Scientist: The target is an alkylhydroperoxidase from Sneathiella: MTWITTIGYEEANSGLKELYDSNAENALPAWKRDVIGLYVSILNACDHDARQQFKKLRAHTADEQQANNILSALETGRPEQVFTGSDLAMLLYTNLLTTRPSQIDENMIDEMRGTGLEDSEILEINQAVAYFSYSNRTILGLGIIEENHIPECAAR

The starting design is a 68-residue minibinder: QKMTVQELKLEIFRSNYRRFAELLAENGADSKTVDEFFELIDSDDFDEDTAFFLFKRLNLEYIRIANR

Folding the sequences together gives this model.
């Protein structure tokens, strides 16, 4: 039993590939997934993934100032400086799930729905946080470092 | 031949998730679902978006099997 309807669970009875082809593998636009990955990586202090996710965010936004405003708000822990409504709810959930996952409760999920987030969107937010936490921990926890690599940003 | 940090993390992901898909196949995962996993894992243009998709779908398949 879960607090949300899972996309894959109910739809898996008709075959995963059919569900993938027939509904949104993209419950969120890619730039929001990039923002989630950036915030998770900032919160976990994974510099590599933060730089990768910011690079992707810049590629998806036409407004360089907007991307920089997002970065500044996330680095200072003040997502409300840029985000409102369901997008702010997404990032508050991202923070709590990243830093204090045991404090997530059903009331928080209900509040996210109250901002207009669909269950498929909440599931994708949850899975994006989990993926980037996994990626951050792979890099940080195994000591994968860049001293034998020429950084892309250094390529001028 | 030296791999970038991004390339190395994605290769670690591919190796781990190949094993995960194999274990799911051995434990009753749908065969069509498993075939899709291997096609994506072995794709020539494997990137982080592919990794995220596999991460999401393999974890959901695990949850489904664990709750049966």
């Amino acid at each position: 039993m879960t607090w949300i309807t899972t996309i894959g669970y109910e739809e898996a009875n008709s075959g995963l590939k059919e569900l993938y082809d027939s509904n949104a593998e993209n419950a969120l636009p890619a730039w929001k997934r990039d923002v989630i990955g950036l915030y998770v990586s900032i919160l976990n202090a994974c510099d590599h993934d933060a730089r990768q996710q910011f690079k992707k965010l810049r590629a998806h936004t036409a407004d360089e100032q907007q991307a920089n405003n997002i970065l500044s708000a996330l680095e200072t822990g003040r997502p409300e400086q840029v985000f409102t409504g369901s997008d702010l709810a997404m990032l508050l959930y991202t923070n709590l799930l990243t830093t204090r996952p045991s404090q997530i409760d059903e009331n928080m999920i209900d509040e996210m729905r109250g901002t207009g987030l669909e269950d498929s969107e909440i599931l994708e937010i949850n899975q994006a946080v989990a993926y980037f936490s996994y990626s951050n921990r792979t890099i940080l926890g195994l000591g994968i470092i860049e001293e034998n690599h020429i950084p892309e940003c250094a390529a001028r | 031949q030296k791999m970038t940090v991004q390339e190395l993390k994605l290769e670690i992901f591919r190796s781990n998730y190949r094993r995960f898909a194999e274990l799911l196949a051995e434990n009753g995962a749908d065969s069509k679902t498993v075939d899709e996993f291997f096609e994506l894992i072995d794709s020539d243009d494997f990137d982080e978006d592919t990794a995220f998709f596999l991460f999401k779908r393999l974890n959901l398949e695990y949850i489904r099997i664990a709750n049966r």

How does it sit?

Colleague: Helix 1 lies along target H48, D49 and the stretch from Y131 to E146. Helix 2 meets target L16 and K17, and helix 3 surrounds target Y131. All structures and outcomes here are computed, not measured.

Scientist: Does T to R at binder position 33 bind less well than the start, our reference?

Colleague: No, just as well, by prediction. Threonine grazes target L16 and arginine grazes target D21, so neither seems to contribute much. The reference stays.

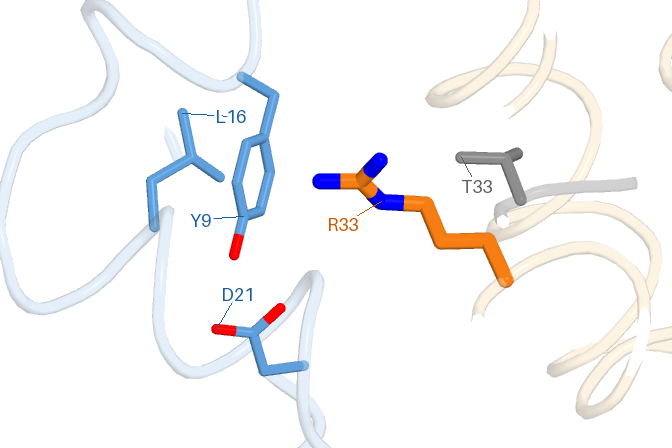
T to R at position 33, old side chain gray and new orange, with target Y9, L16 and D21 in blue. Here and below, any dashes link polar atoms that lie close in one sampled model; the text counts only contacts that most of the models share.

Scientist: What follows from E to D at position 36 with F to L at position 52?

Colleague: Nothing, as modelled, so neither is kept. Residue 36 moves from target K17 to L16, hydrogen bonding to its backbone. The smaller leucine keeps target Y131 but loses R33, Q127 and A128. The effects may offset each other.

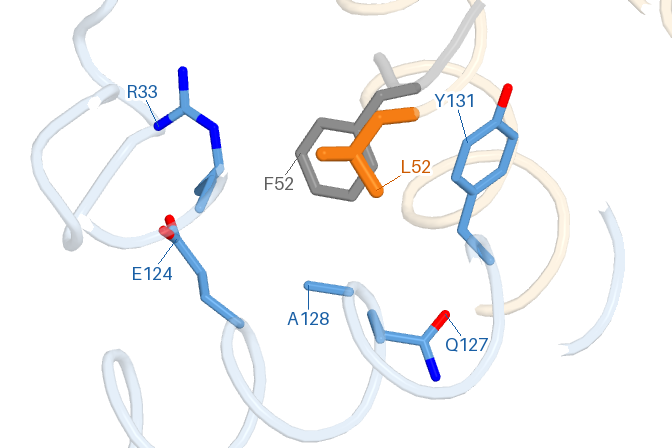
F to L at position 52, with target R33, Q127, A128 and Y131.

Scientist: Would V to I at position 5 strengthen the grip?

Colleague: No, predicted binding stays roughly where it was. Isoleucine keeps target H48, I139, I144 and E146 and adds I145, apparently to little effect. Valine stays.

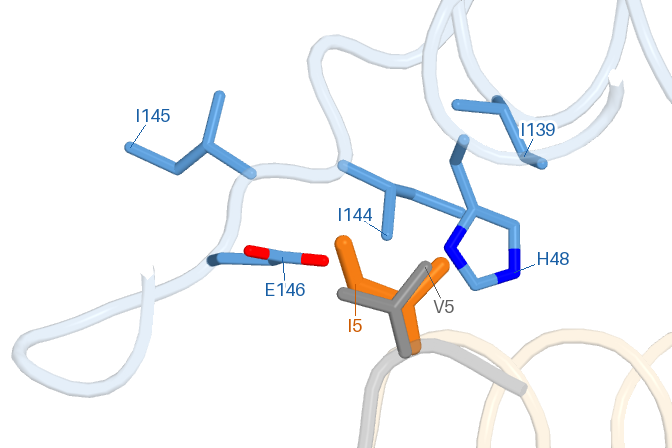
V to I at position 5, with target H48, I139 and I145.

Scientist: What is expected from F to Y at position 13 with F to H at position 55?

Colleague: Probably diminished binding. Both phenylalanines rest against target Y131 and Y134. That aromatic patch may disfavor more polar rings, but the variant cannot be placed reliably.

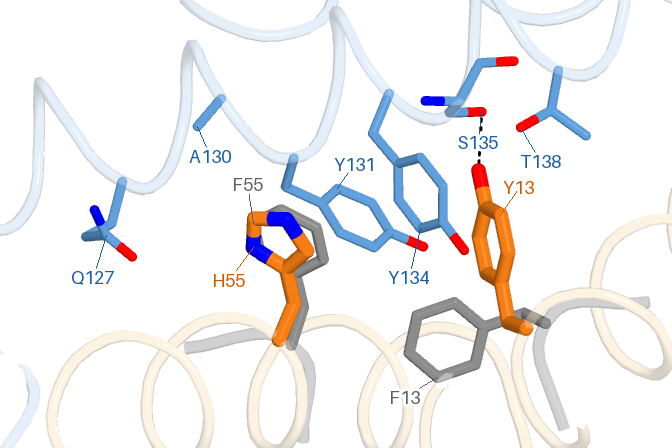
F to Y at position 13 and F to H at position 55, with target Y131 and Y134.

Scientist: Does E to R at position 48 with F to L at position 53 bind less well?

Colleague: Yes, less well in the prediction. Binder E48 hydrogen bonds to target Y131, despite repulsion from target D49, and binder F53 touches target Y20. Either contact may suffer, though the new arrangement is uncertain.

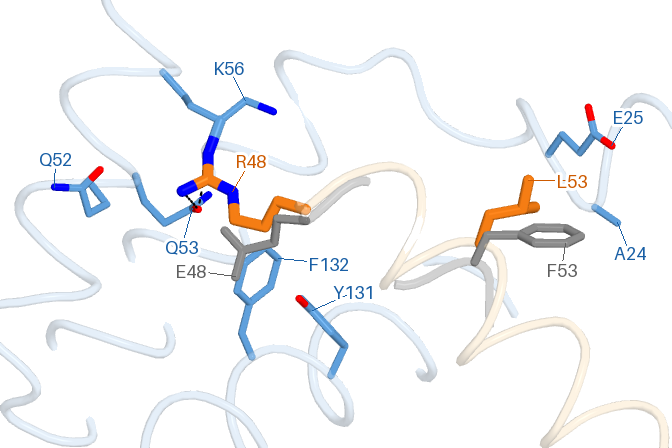
E to R at position 48 and F to L at position 53, with target E25, K56 and Y131.

Scientist: Give me a verdict on K to Y at position 9, E to R at 36, E to K at 39 and F to D at 55.

Colleague: Decline, predicted to be large, with no dependable placement. Binder K9 and E39 had salt bridges to target D49 and K17, respectively. Positive charges at 36 and 39 might repel that lysine, and aspartate seems ill suited to F55's place against the target's tyrosines.

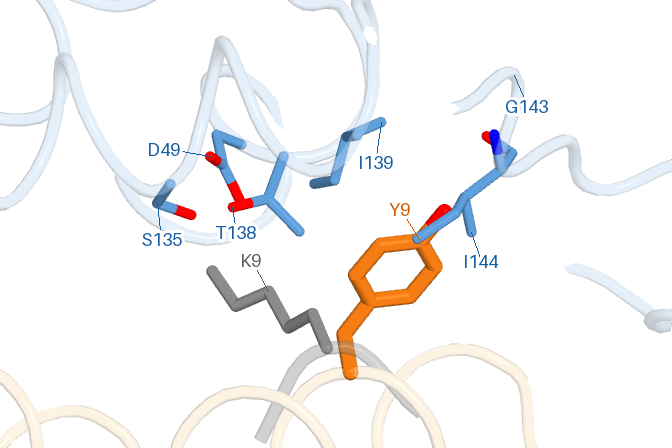
K to Y at position 9, overlaid on the earlier pose, with target D49, S135 and I139.

Scientist: Would K to L at position 9 with F to Y at position 52 tighten the hold?

Colleague: No, computed binding hardly moves, and neither is adopted. Leucine trades polar bonds with target D49 and S135 for packing on T138, keeping I139. Tyrosine adds a hydrogen bond to target E124, and binder E48 leaves target Y131 to pair with target K56, possibly compensating.

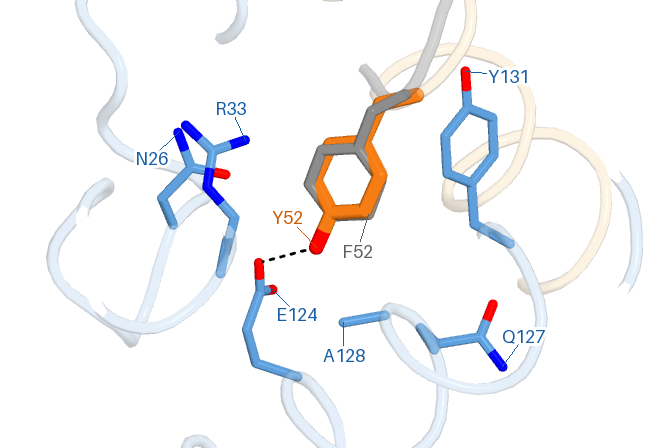
F to Y at position 52, with target R33, E124 and Y131.

Scientist: What should we expect of E to R at position 39?

Colleague: Probably unchanged binding. The salt bridge to target K17 becomes a glancing touch, which suggests it is dispensable. The reference stands.

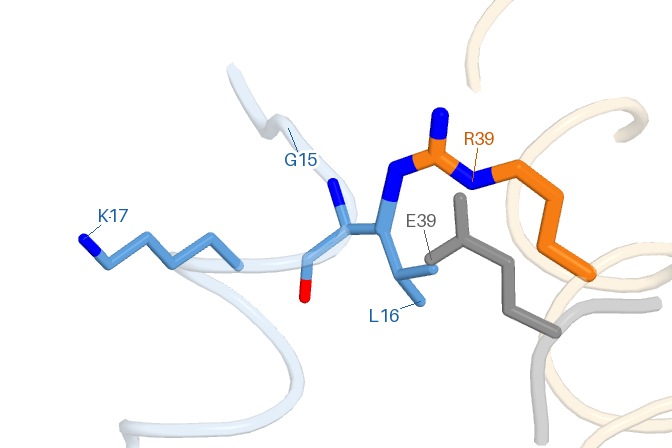
E to R at position 39, with target G15, L16 and K17.

Scientist: Is binding weaker with V to L at position 5, K to Y at 9, A to Y at 51 and L to N at 60?

Colleague: Yes, it is predicted to be far weaker, and the new contacts are unclear. Binder A51 sits against target Y131, where a ring may not fit. Losing binder K9's salt bridge, or L60's nonpolar contact with target L123, could also matter.

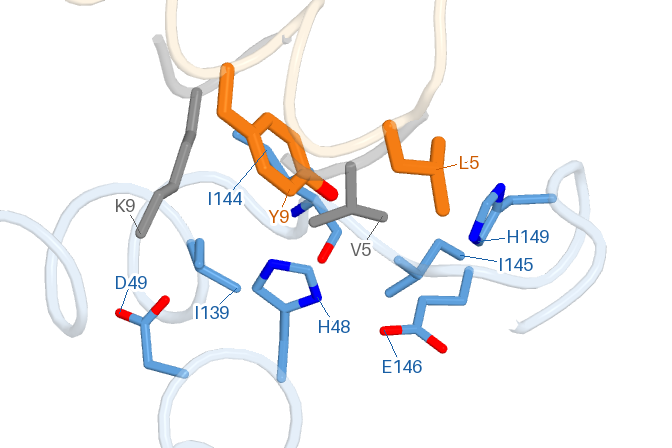
V to L at position 5 and K to Y at position 9, overlaid on the earlier pose, with target H48, D49 and I139.

Scientist: A verdict on K to N at position 9, F to I at 37, F to A at 53 and K to Q at 56?

Colleague: Decline, as computed. The lysines paired with target D49 and E124, and the phenylalanines covered target L16 and Y20. Neutral amides and smaller side chains plausibly give up too much, though no trustworthy structure shows it.

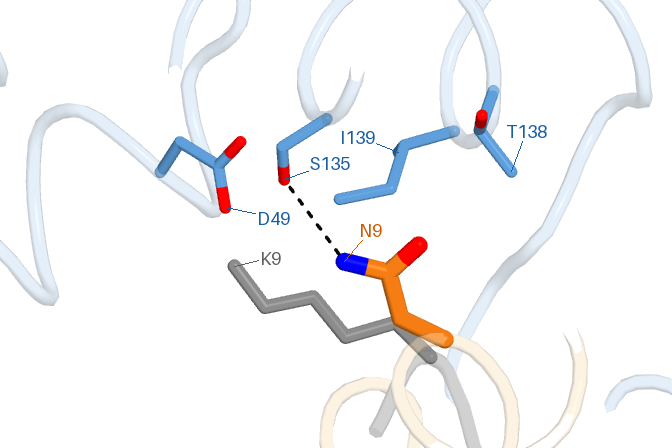
K to N at position 9, with target D49, S135 and I139.

Scientist: Would F to Y at position 52 with R to Q at position 57 strengthen binding?

Colleague: No, it is modelled as about level, so neither carries forward. The tyrosine again hydrogen bonds to target E124 while losing Q127, and glutamine leans on target L16 as arginine did. An added hydrogen bond need not bring a net gain.

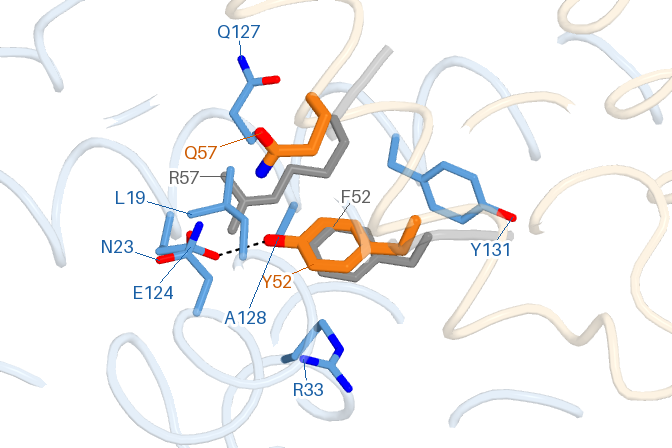
F to Y at position 52 and R to Q at position 57, with target L19, E124 and Y131.

Scientist: What is the expected outcome of E to M at position 36?

Colleague: Probably no change, leaving the reference alone. Methionine exchanges target K17 for L16 and L19. These suit its nonpolar chain, but the position appears tolerant.

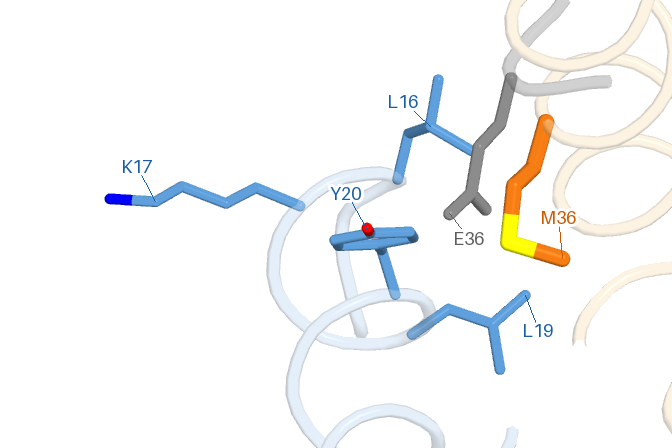
E to M at position 36, with target L16, K17 and L19.

Scientist: Does F to W at position 37 with L to Q at position 60 bind less well?

Colleague: No, about equally well by prediction, and neither is retained. Tryptophan still covers target L16, while glutamine nearly lets go of target L123, hinting that this contact is minor.

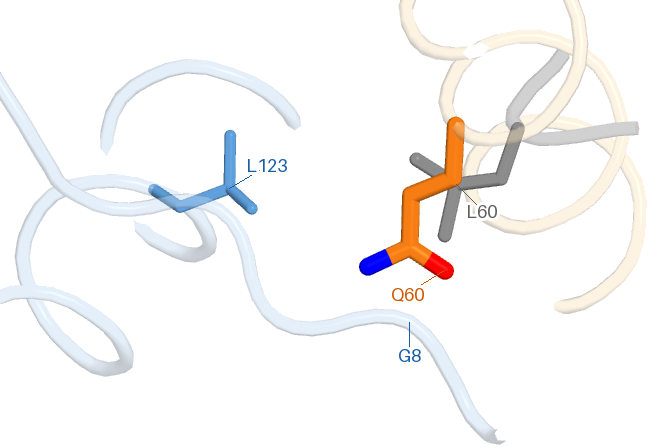
L to Q at position 60, with target G8 and L123.

Scientist: Describe V to P at position 5.

Colleague: Improvement, as predicted, making this the reference. Proline keeps only target E146 of valine's partners, so local packing doesn't explain it. Elsewhere, binder F13 gains target S135 and T138, binder R57 forms a salt bridge with target E25, and binder L60 leaves target L123. A proline near the helix's start may shift how the binder settles.

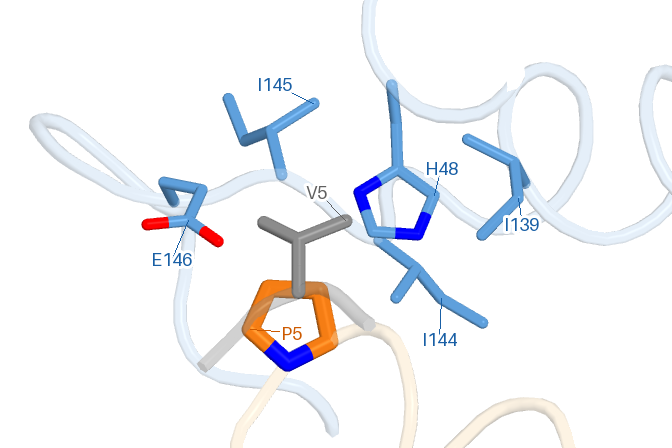
V to P at position 5, with target H48, I144 and E146.

Scientist: Would P to H at position 5 with A to L at position 51 strengthen that grip?

Colleague: No, it greatly weakens the predicted grip, leaving no convincing placement. Histidine replaces the proline beside target E146, and leucine may crowd target Y131 where alanine fitted. This trial cannot separate the two.

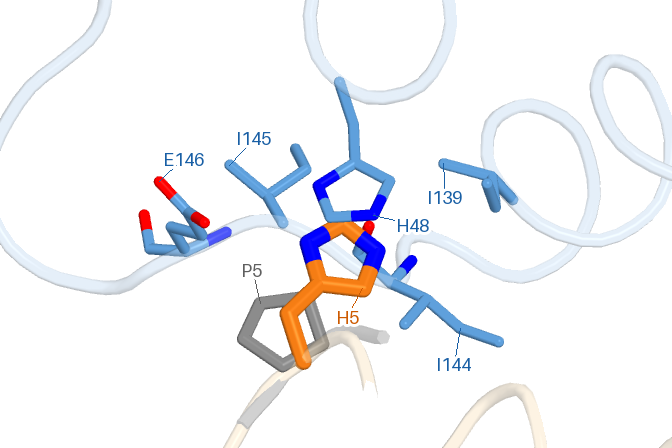
P to H at position 5, with target H48, I144 and E146.

Scientist: What is expected from N to D at position 16 with Y to F at position 17?

Colleague: Probably improved binding, and both join P5 in the reference. Aspartate keeps the hydrogen bond to target Y134, perhaps as a better acceptor. Phenylalanine settles against that same ring, which binder Y17 only brushed. Either substitution could be responsible.

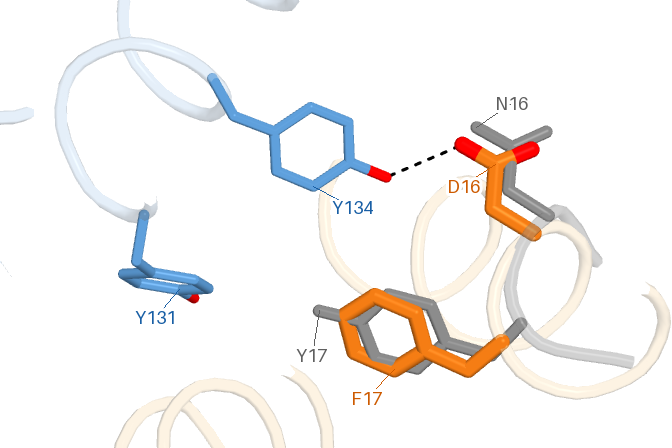
N to D at position 16 and Y to F at position 17, with target Y131 and Y134.

Scientist: Does binding suffer with P to V at position 5, L to Q at 8, D to N at 45 and F to Y at 52?

Colleague: No, it is predicted to improve, and all four are kept. Valine regains target H48 and I139. Glutamine retains target I144, adds E147 and hydrogen bonds to the I145 backbone, which leucine's side chain cannot do. Loop residue 45 makes no lasting contact either way. Tyrosine bonds to target E124, but did so in earlier trials without a gain, so the credit is unresolved.

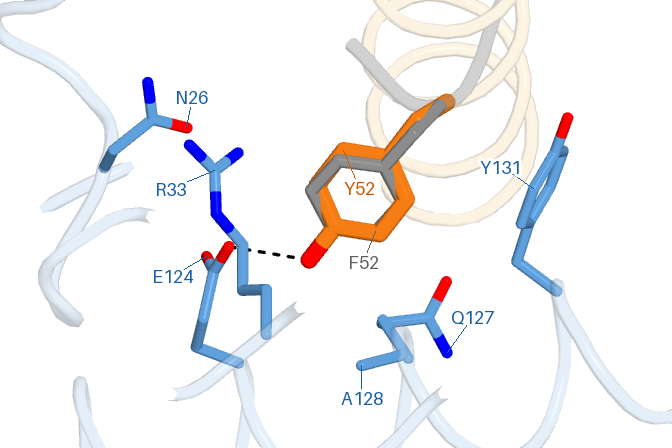
F to Y at position 52, with target R33, E124 and Y131.

Scientist: And a verdict on K to L at position 9 with A to M at position 51?

Colleague: Decline, a steep one in the prediction. Leucine loses the bonds to target D49 and S135. Methionine still touches target Y131, but binder E48 leaves that ring, and binder Q6 loses its hydrogen bond to target H48. L9 was tolerated earlier alongside Y52, with the same E48 shift, so I suspect methionine's bulk, though the surrounding sequence differs.

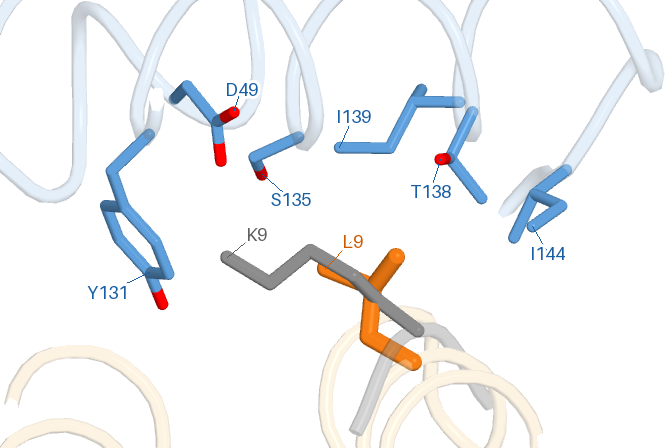
K to L at position 9, with target D49, S135 and I139.

Scientist: Which design is best overall?

Colleague: The one carrying Q8, D16, F17, N45 and Y52, with a confidently modelled interface and far better predicted binding than the start: QKMTVQEQKLEIFRSDFRRFAELLAENGADSKTVDEFFELIDSDNFDEDTAYFLFKRLNLEYIRIANR

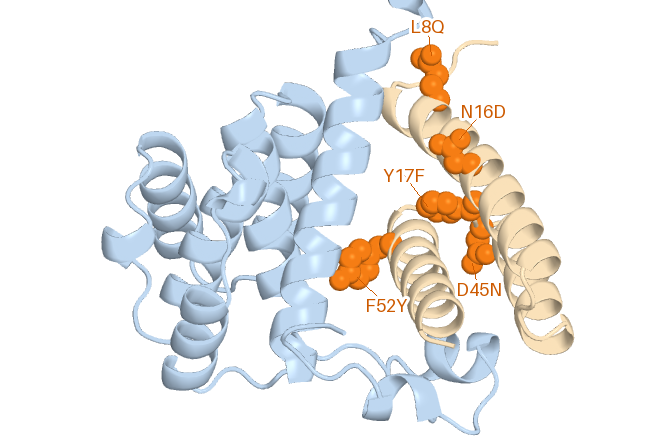
The whole final complex, target pale blue and binder pale orange, with side chains that differ from the start as orange spheres.

Scientist: What does this target want from a binder?

Colleague: The predictions favor nonpolar rings at binder positions 13, 17 and 55 around target Y131 and Y134, with a hydrogen bond acceptor at 16 and alanine at 51. The best design also uses K9 against target D49, Y52 and K56 against target E124, and V5 and Q8 along the target's I144 loop, although proline serves at 5 too. Binder positions 33, 36 and 39 look forgiving individually.

They argue against bulk at 51, polar replacements at 55 and smaller side chains at 53. Each fared worse whenever tried, though always alongside other substitutions.